Side-chain recognition between a minibinder and an IS110 family transposase

The target was an IS110 family transposase from Cytophagales, possibly a single domain of it. Its binding site was mostly helical, with exposed nonpolar side chains among many charged ones.

Target sequence: MQISVLTLEKLKDLQANRRRLLKSLQTIRTSSEELKQFDTSTAKLMDKINREAIRGLEKSLDKVDEQILTFIGEDETLKQKYDLMLSIKGVGKVLAAMLLVYTHGFNRLADSRKLACYSGVAPFTYESGTSIRGKTGVSQFANGELKRVLHMAAVSSVQHNPELHDYYKRKVEEGKNKMSVINAVRNKLLHRIVAVIKRGTPYELNLKNNL

Starting minibinder, 69 residues: MKEYEDYEDYALRNLEGFLKAILSLFGPDDNIDEIIEWLKEEFGEEVVTKALQRVLKEEEERRRKEAKQ

Structure prediction before any mutation:
């Protein structure tokens, strides 16, 4: 049966609000850290006030995340795909929920190459330098946000996933550009995502699938 | 492990932690301008610039302590 368009629109709205809360959180945290460098009663008072706001924003983020999970759970197909993506080391709740929205529950862009292009990692056109100048074969709105979160996931995976850490180190030692290797890790995550969605079973930590 | 479960969420909630992770993978001579510009679009130029300056200052102080030996 069809995935609810209304549910996906609600998820999109919640994600937009989540992004706004995160922006506010980082703004106040940065200000709070600067205040700690001063030893005045006014700076300490403002820091105390800022910490209360930070706590409130974190609570609001948790509530938004609870609501996102609730809406995903109301659709059995979305819930299944969400859980499949979470089975991949390096794919978290934020990335999984975004992908459900941007792929329309994986009724669109369910191909690794198409999803990579949509995320702004076009494998050929801009690298060749002679195709359509300023070509935007992917959506610019979804592209920017998804690309950013995928980058965060890739960087964090290189830090915390031994397999991807070793891959990064090896490729850099071979002389590859560091950003290009991070982009390759991003593509690996996308391929794993599409694979679990097509296969319908969780990701298996199995070296034969990663050779 | 619980760190792996929340990779991108941790990064989104902890800008300075994410910047430290970037700097651990990219040396001072590496070009990270694209990543920094994306963060500025997300969190604003002033916020990202100040956070980056603080992280770089901490890195410089750590290098000075190691060089003392």
């Amino acid at each position: 049966m069809q995935i609810s368009v209304l549910t996906l629109e609600k998820l999109k709205d919640l994600q937009a609000n989540r992004r706004r809360l995160l922006k506010s959180l980082q703004t106040i945290r940065t200000s709070s850290e600067e205040l700690k460098q001063f030893d005045t009663s006014t700076a300490k008072l403002m820091d105390k006030i800022n910490r209360e706001a930070i706590r409130g924003l974190e609570k609001s983020l948790d509530k938004v995340d609870e609501q996102i999970l609730t809406f995903i759970g109301e659709d059995e197909t979305l819930k299944q795909k969400y859980d499949l993506m979470l089975s991949i080391k390096g794919v978290g709740k934020v990335l999984a929920a975004m992908l459900l929205v941007y792929t329309h529950g994986f009724n669109r862009l369910a191909d690794s190459r198409k999803l990579a292009c949509y995320s702004g990692v076009a494998p050929f056109t801009y690298e060749s330098g002679t195709s359509i100048r300023g070509k935007t074969g992917v959506s610019q709105f979804a592209n920017g946000e998804l690309k950013r979160v995928l980058h965060m996931a890739a960087v964090s995976s290189v830090q915390h996933n031994p397999e991807l850490h070793d891959y990064y180190k090896r490729k850099v030692e071979e002389g590859k550009n560091k950003m290009s290797v991070i982009n390759a890790v991003r593509n690996k995550l996308l391929h794993r995502i599409v694979a679990v969605i097509k296969r319908g079973t969780p990701y298996e930590l199995n070296l034969k699938n990663n050779l | 492990m619980k760190e792996y479960e929340d990779y991108e969420d941790y990064a989104l909630r902890n800008l300075e932690g994410f910047l430290k992770a970037i700097l651990s993978l990219f040396g001072p001579d590496d070009n990270i301008d694209e990543i920094i510009e994306w963060l500025k679009e997300e969190f604003g130029e002033e916020v990202v610039t100040k956070a980056l300056q603080r992280v770089l200052k901490e890195e410089e102080e750590r290098r000075r302590k190691e060089a003392k030996q």

All complexes were modeled, and the binding outcomes were predicted from them rather than measured.

At the start, binder helix 1 lay against target G92, V94 and L95 and formed salt bridges with target R18, D62 and D65. Helix 2 covered target M152, V155 and Q159, helix 3 met target K147, R148 and H151, and helix 4 reached target T30 and E33. Each variant was made from, and compared with, the best design so far, called the parent sequence. All substitutions were in the binder.

1. E5K/E8D left predicted affinity about the same. Binder E8 had hydrogen-bonded to the backbone of target G92 and L95, and the shorter aspartate kept these bonds while adding one to target V94. Position 5 only grazed the target with either charge. The parent sequence was retained.

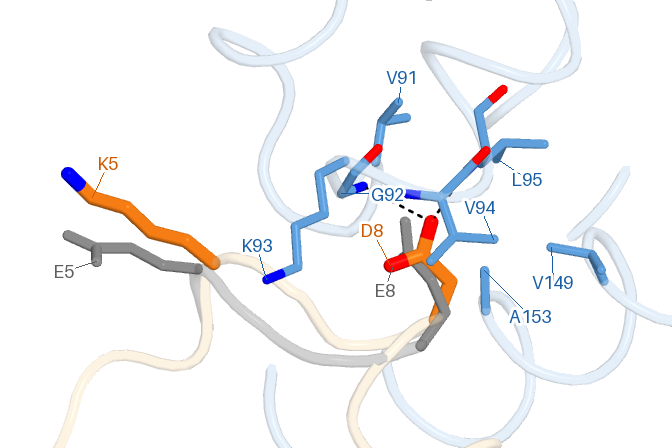
E8D and E5K are shown near target G92, V94 and L95, with old side chains in gray, new ones in orange and target residues in blue. Each close-up shows one of several predicted models, with close polar atoms joined by dashes; the text follows the consensus of the predictions, so the two can differ.

2. With E8D/A51K, predicted affinity was essentially unchanged. Binder K51 formed a salt bridge with target E33, where alanine had merely brushed target T30. Binder D8 kept the backbone hydrogen bond to target L95 but not the one to G92. Gains and losses may have offset each other, and neither substitution was kept.

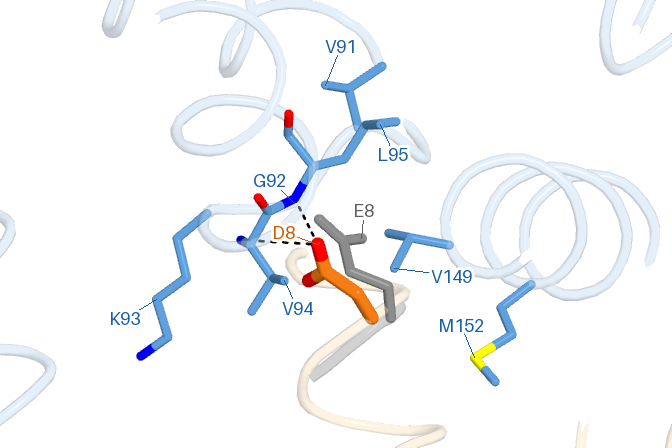
E8D is shown beside target G92, V94 and L95.

3. E8R/L15Q gave much lower predicted affinity and was discarded. The variant could not be placed reliably, so its contacts were unknown. Arginine probably could not replace binder E8 as a hydrogen-bond acceptor for the target backbone, but the change at binder L15, which had rested against target Q26, may also have mattered.

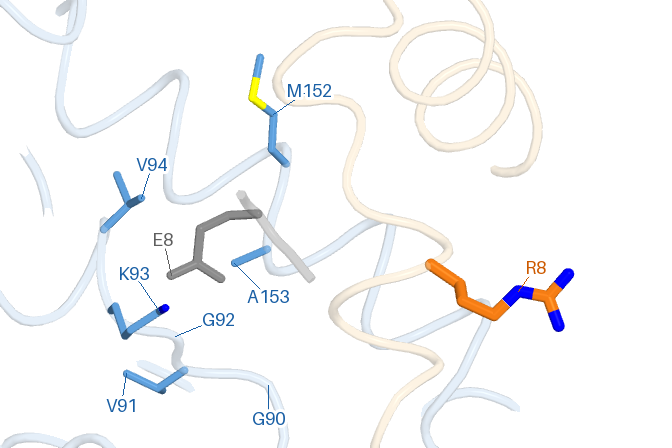
E8R is superimposed on the earlier design's pose, near target G92, K93 and V94.

4. Predicted affinity was higher for E8L/A51Y. Leucine gave up the glutamate's backbone hydrogen bonds and settled against the nonpolar target residues V94, M152 and A153, while binder D6 took up bonds to the backbone of target K93 and V94. Binder Y51 hydrogen-bonded to target Q26 and packed against T30. Either nonpolar burial or the tyrosine's reach could have helped, and both substitutions entered the parent sequence.

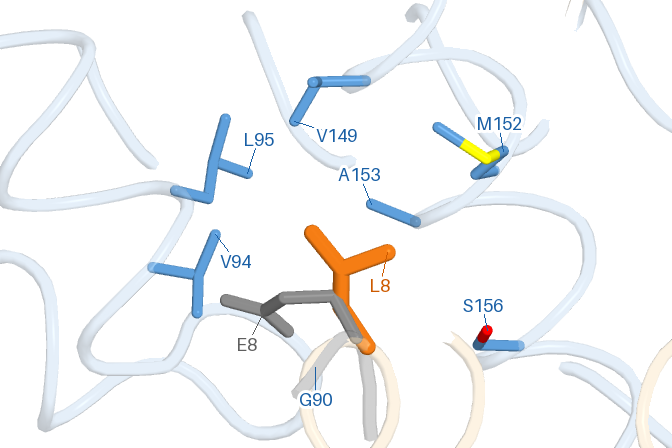
E8L is shown among target V94, M152 and A153.

5. I22T/S24V raised predicted affinity. Binder I22 had scarcely reached target V155, whereas threonine, also branched but bearing a hydroxyl, hydrogen-bonded to target Q159. Binder F18 gained contact with that glutamine too. Position 24 had no persistent contact on either side of this comparison, which suggested, without proving, a larger role for threonine. The pair was carried forward.

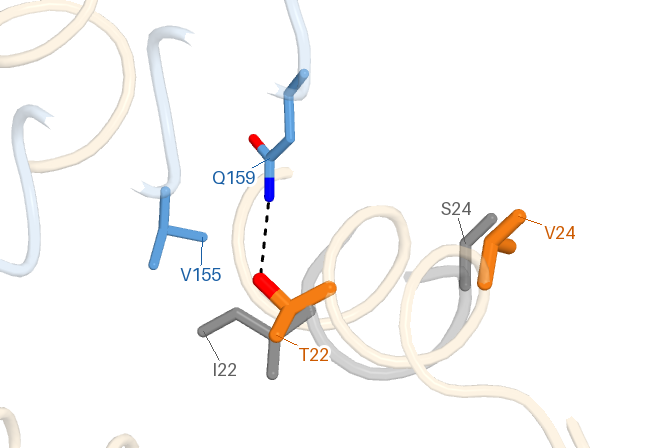
I22T and S24V are shown with target V155 and Q159.

6. For E41N/E42N, predicted affinity was far lower. Both binder glutamates had formed salt bridges with target R148, and E42 another with target R19. Of the shorter, neutral asparagines, N41 made no lasting contact and N42 hydrogen-bonded to target H151. That bond apparently could not replace charge pairing on this basic surface, and the glutamates stayed.

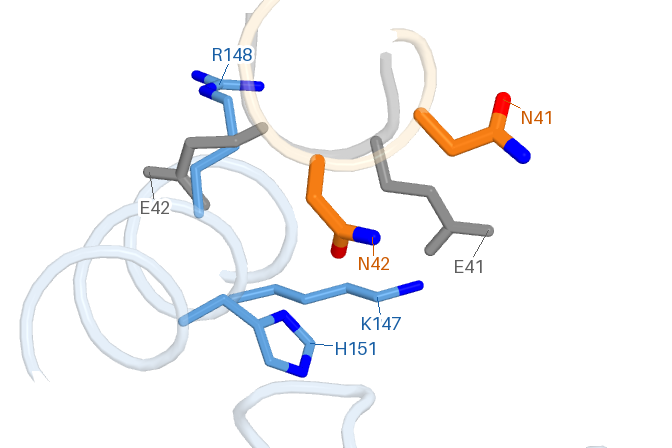
E42N and E41N appear near target K147, R148 and H151, with the old binder superimposed on the new pose.

7. E16D/D30E lowered predicted affinity, although both charges were conserved. Shortening binder E16 removed a close approach to the like-charged target E33. Lengthening binder D30 preserved packing against target K178 but broke their salt bridge, the likelier cause of the decline. The variant was set aside.

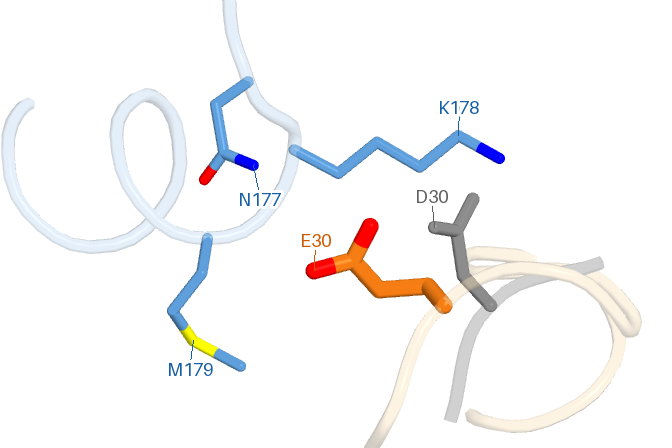
D30E is shown beside target N177, K178 and M179.

8. Predicted affinity fell sharply with L8R/F43L. Binder L8 had contacted target V94, M152 and A153, of which arginine retained only M152. Binder F43 had lain against target L22, K23 and Q26, whereas the smaller leucine found no stable partner. A charge on a nonpolar patch and the loss of an aromatic ring were both plausible costs. The parent sequence stood.

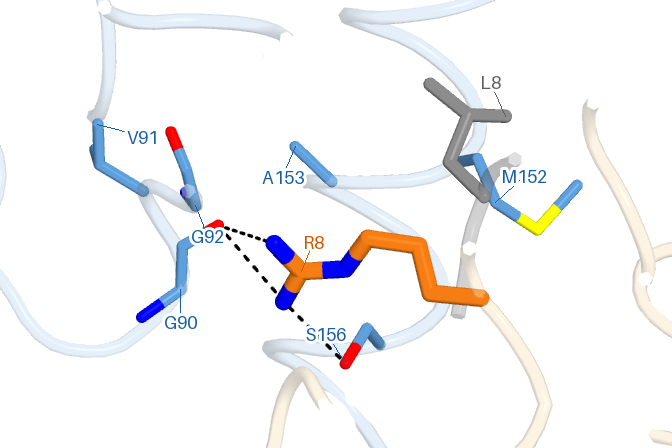
L8R appears near target G92, M152 and A153, with the old binder superimposed on the new pose.

9. D9V/Y51W had much lower predicted affinity. Binder D9 had formed salt bridges with target R18 and K93, and valine kept only packing against K93. At position 51, tryptophan traded the tyrosine's hydrogen bond to target Q26 for one to T30 and leaned on target E33. The lost charge pairs offered the simpler explanation, though they were not tested alone. Neither change was adopted.

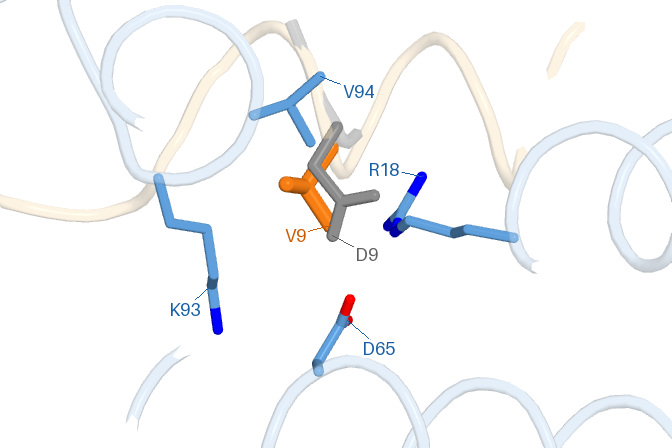
D9V is shown with target R18, D65, K93 and V94.

10. L8D/E60M gave higher predicted affinity and became the parent sequence. Aspartate exchanged the leucine's contacts with target M152 and A153 for hydrogen bonds to the backbone of target K93 and V94. These residues begin a helix, where free amide groups commonly welcome a carboxylate. The binder also shifted, bringing its A11, L12 and F18 against target M152, V149 and R148, respectively. Binder position 60 had no regular contact before or after. Since aspartate had brought no gain in variants 1 and 2, the benefit may have depended on the surrounding sequence, the new pose or an indirect effect of methionine.

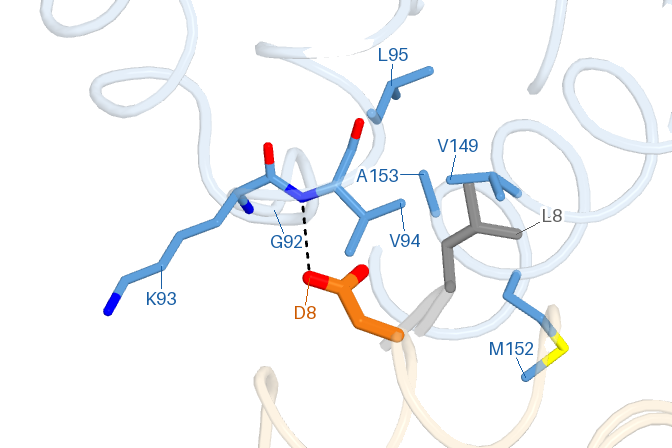
L8D is shown near target K93, V94, M152 and A153.

11. With A11L/W38E, predicted affinity dropped steeply. Binder W38 had spanned target H151, M179 and I182, while glutamate retained only M179 and added a hydrogen bond to target N177. Binder L11 still touched target M152 but lost the alanine's contacts with target R148 and V149, and the pose moved. Lost aromatic packing and crowding at position 11 may both have contributed. The variant was dropped.

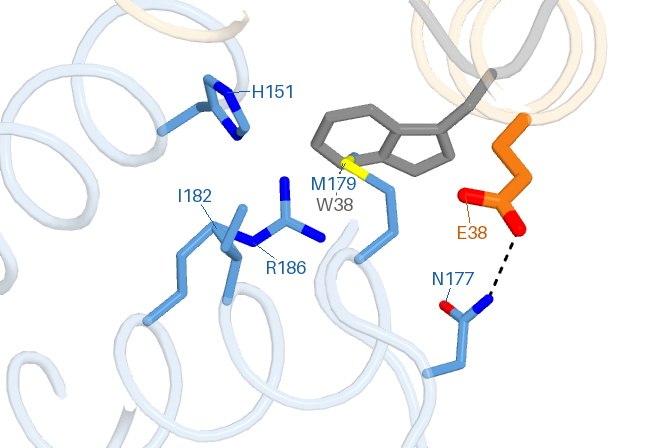
W38E is shown among target H151, N177, M179 and I182.

12. D30S/W38F yielded far lower predicted affinity, with no dependable model of the complex. Serine lacked the charge that had paired binder D30 with target K178, and phenylalanine offered less surface than tryptophan to target H151, M179 and I182. These explanations rested on the old contacts alone. The parent sequence was kept.

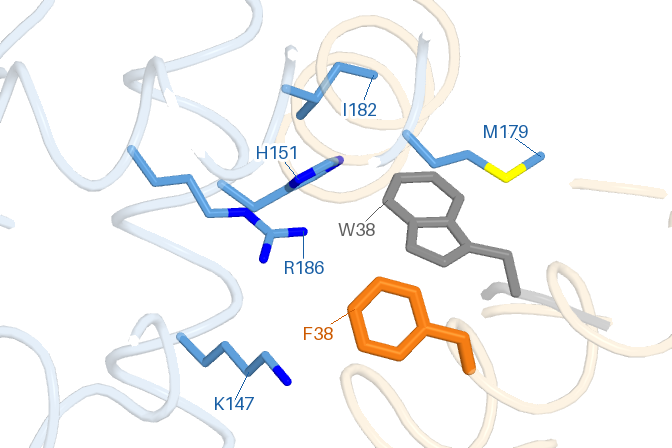
W38F is superimposed on the earlier design's pose, near target H151, M179 and I182.

13. Predicted affinity was much lower for T22I/Y51K. In the parent sequence, binder T22 now hydrogen-bonded to target H151, which isoleucine could only rest against. Binder Y51 had packed against target E33, but lysine hardly reached it despite the complementary charge. Binder F18 and I35 also lost contact with target H151 and M179, respectively. Either substitution could have been responsible, and neither was retained.

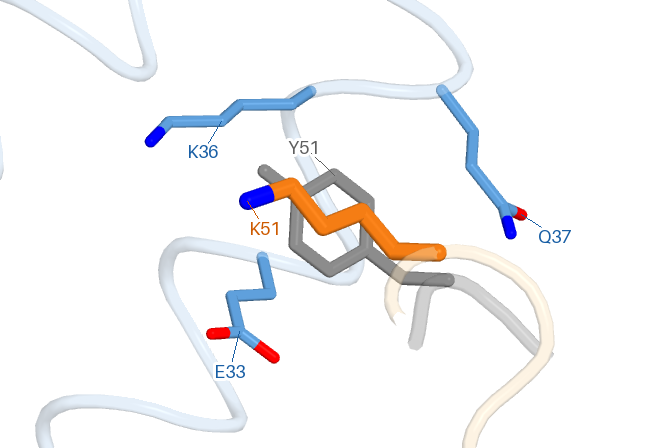
Y51K is shown beside target E33, K36 and Q37.

14. Y51L/M60E greatly lowered predicted affinity and left the binder's placement uncertain. It removed the aromatic ring that had lain against target E33 and restored the original glutamate at binder position 60. Because binder M60 had no consistent target contact, the tyrosine was the more visible loss, but an indirect role for methionine remained possible. The parent sequence stayed in place.

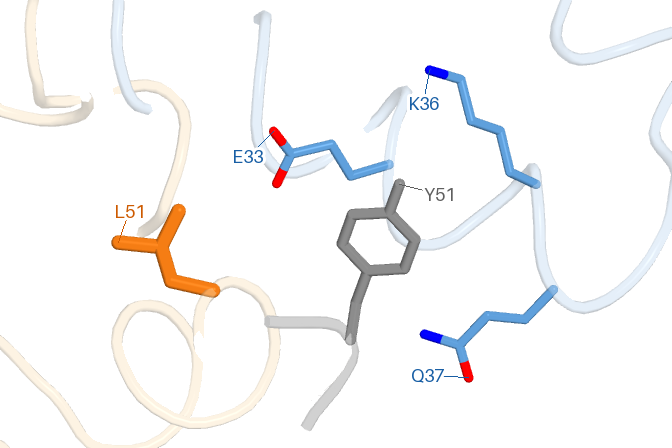
Y51L is superimposed on the earlier design's pose, near target E33, K36 and Q37.

15. Y7I/Y10R made little difference to predicted affinity. Binder Y7 had covered target M152, V155 and S156 and hydrogen-bonded to Q159, whereas isoleucine only skimmed M152. Position 10 had no settled contact in either form. The contacts did not explain why this loss was tolerated, and the variant was not carried forward.

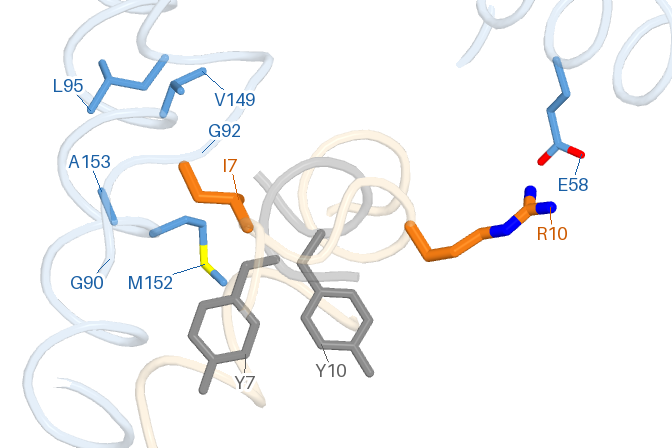
Y7I and Y10R are shown with target residues including E58, V149, M152 and A153.

16. For M1L/A11T, predicted affinity was comparable to that of the parent sequence, which was retained. Binder L1 lightly touched target Q159. Threonine lost the contacts of binder A11 with target R148 and V149 and only grazed M152, while binder R54 gained packing against target Q37. The alanine's contacts thus appeared dispensable, hinting that W38E had been the costlier change in variant 11.

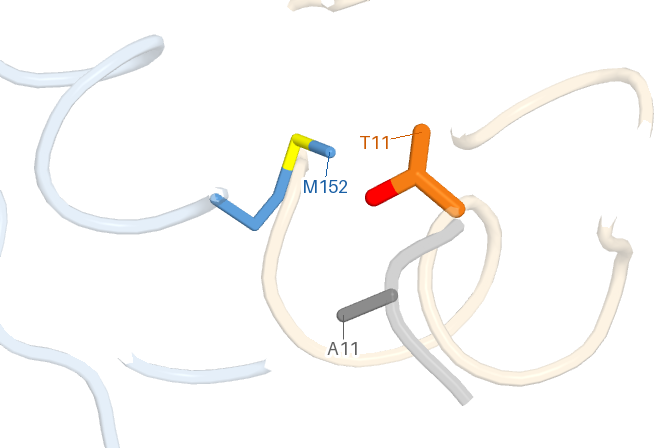
A11T appears beside target M152, with the old binder superimposed on the new pose.

17. Y4M/R13K gave far lower predicted affinity and was not adopted. Binder R13 had formed salt bridges with target D62 and D65, packed against L61 and made a backbone hydrogen bond with R29. Lysine, despite its identical charge, kept only a glancing contact with target R29. The pose shifted, and binder L15 and Y51 lost their packing. As position 4 had no sustained contact either way, loss of the arginine's broad guanidinium group was the likelier cause.

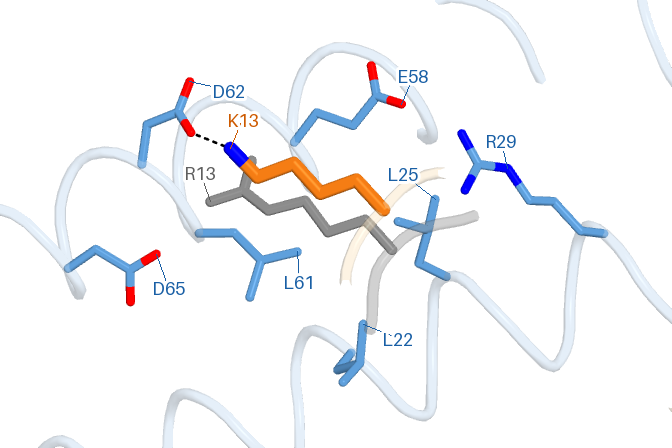
R13K is shown with target R29, L61, D62 and D65.

The best design overall was variant 10, which carried E8D/I22T/S24V/A51Y/E60M relative to the start. Its predicted affinity was much higher than that of the starting design, and its interface was modeled with confidence.

Final sequence: MKEYEDYDDYALRNLEGFLKATLVLFGPDDNIDEIIEWLKEEFGEEVVTKYLQRVLKEEMERRRKEAKQ

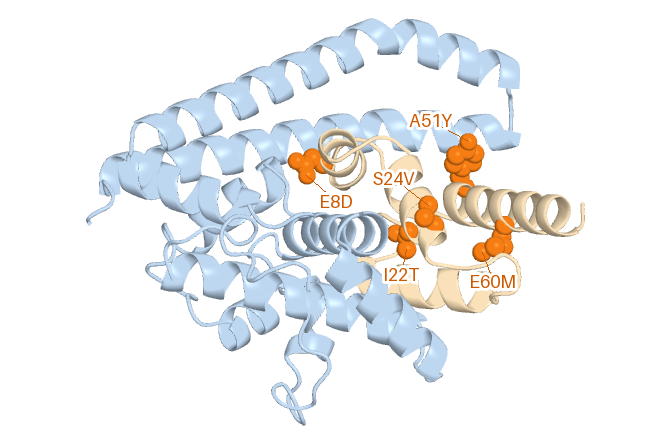
The whole final complex is shown with the target in pale blue, the binder in pale orange and the side chains that differ from the start as orange spheres.

Taken together, the predictions favored a nonpolar, aromatic binder face over target H151, M152, V155, M179 and I182. Binder F18, L25 and F26, which were never varied, supplied it along with W38 and F43. Around it, the favored binder side chains were an aspartate at 8 for the backbone of target K93 and V94, a hydrogen-bonding threonine at 22 for target H151, and a tyrosine at 51 against target E33. Salt bridges joined binder R13 to target D62 and D65, binder D30 to target K178, and binder E42 to target K147 and R186. Binder positions 7 and 10 tolerated change, and 11 accepted threonine.

Because substitutions came in pairs, these individual preferences remained inferences. The predictions disfavored variants that put arginine at binder position 8, neutralized the acids at 9, 30 or 41 and 42, or replaced the aromatic residues at 38, 43 or 51. Variants containing D30E or R13K also had lower predicted affinity, suggesting that this target called for side chains of suitable length and shape as well as complementary charge.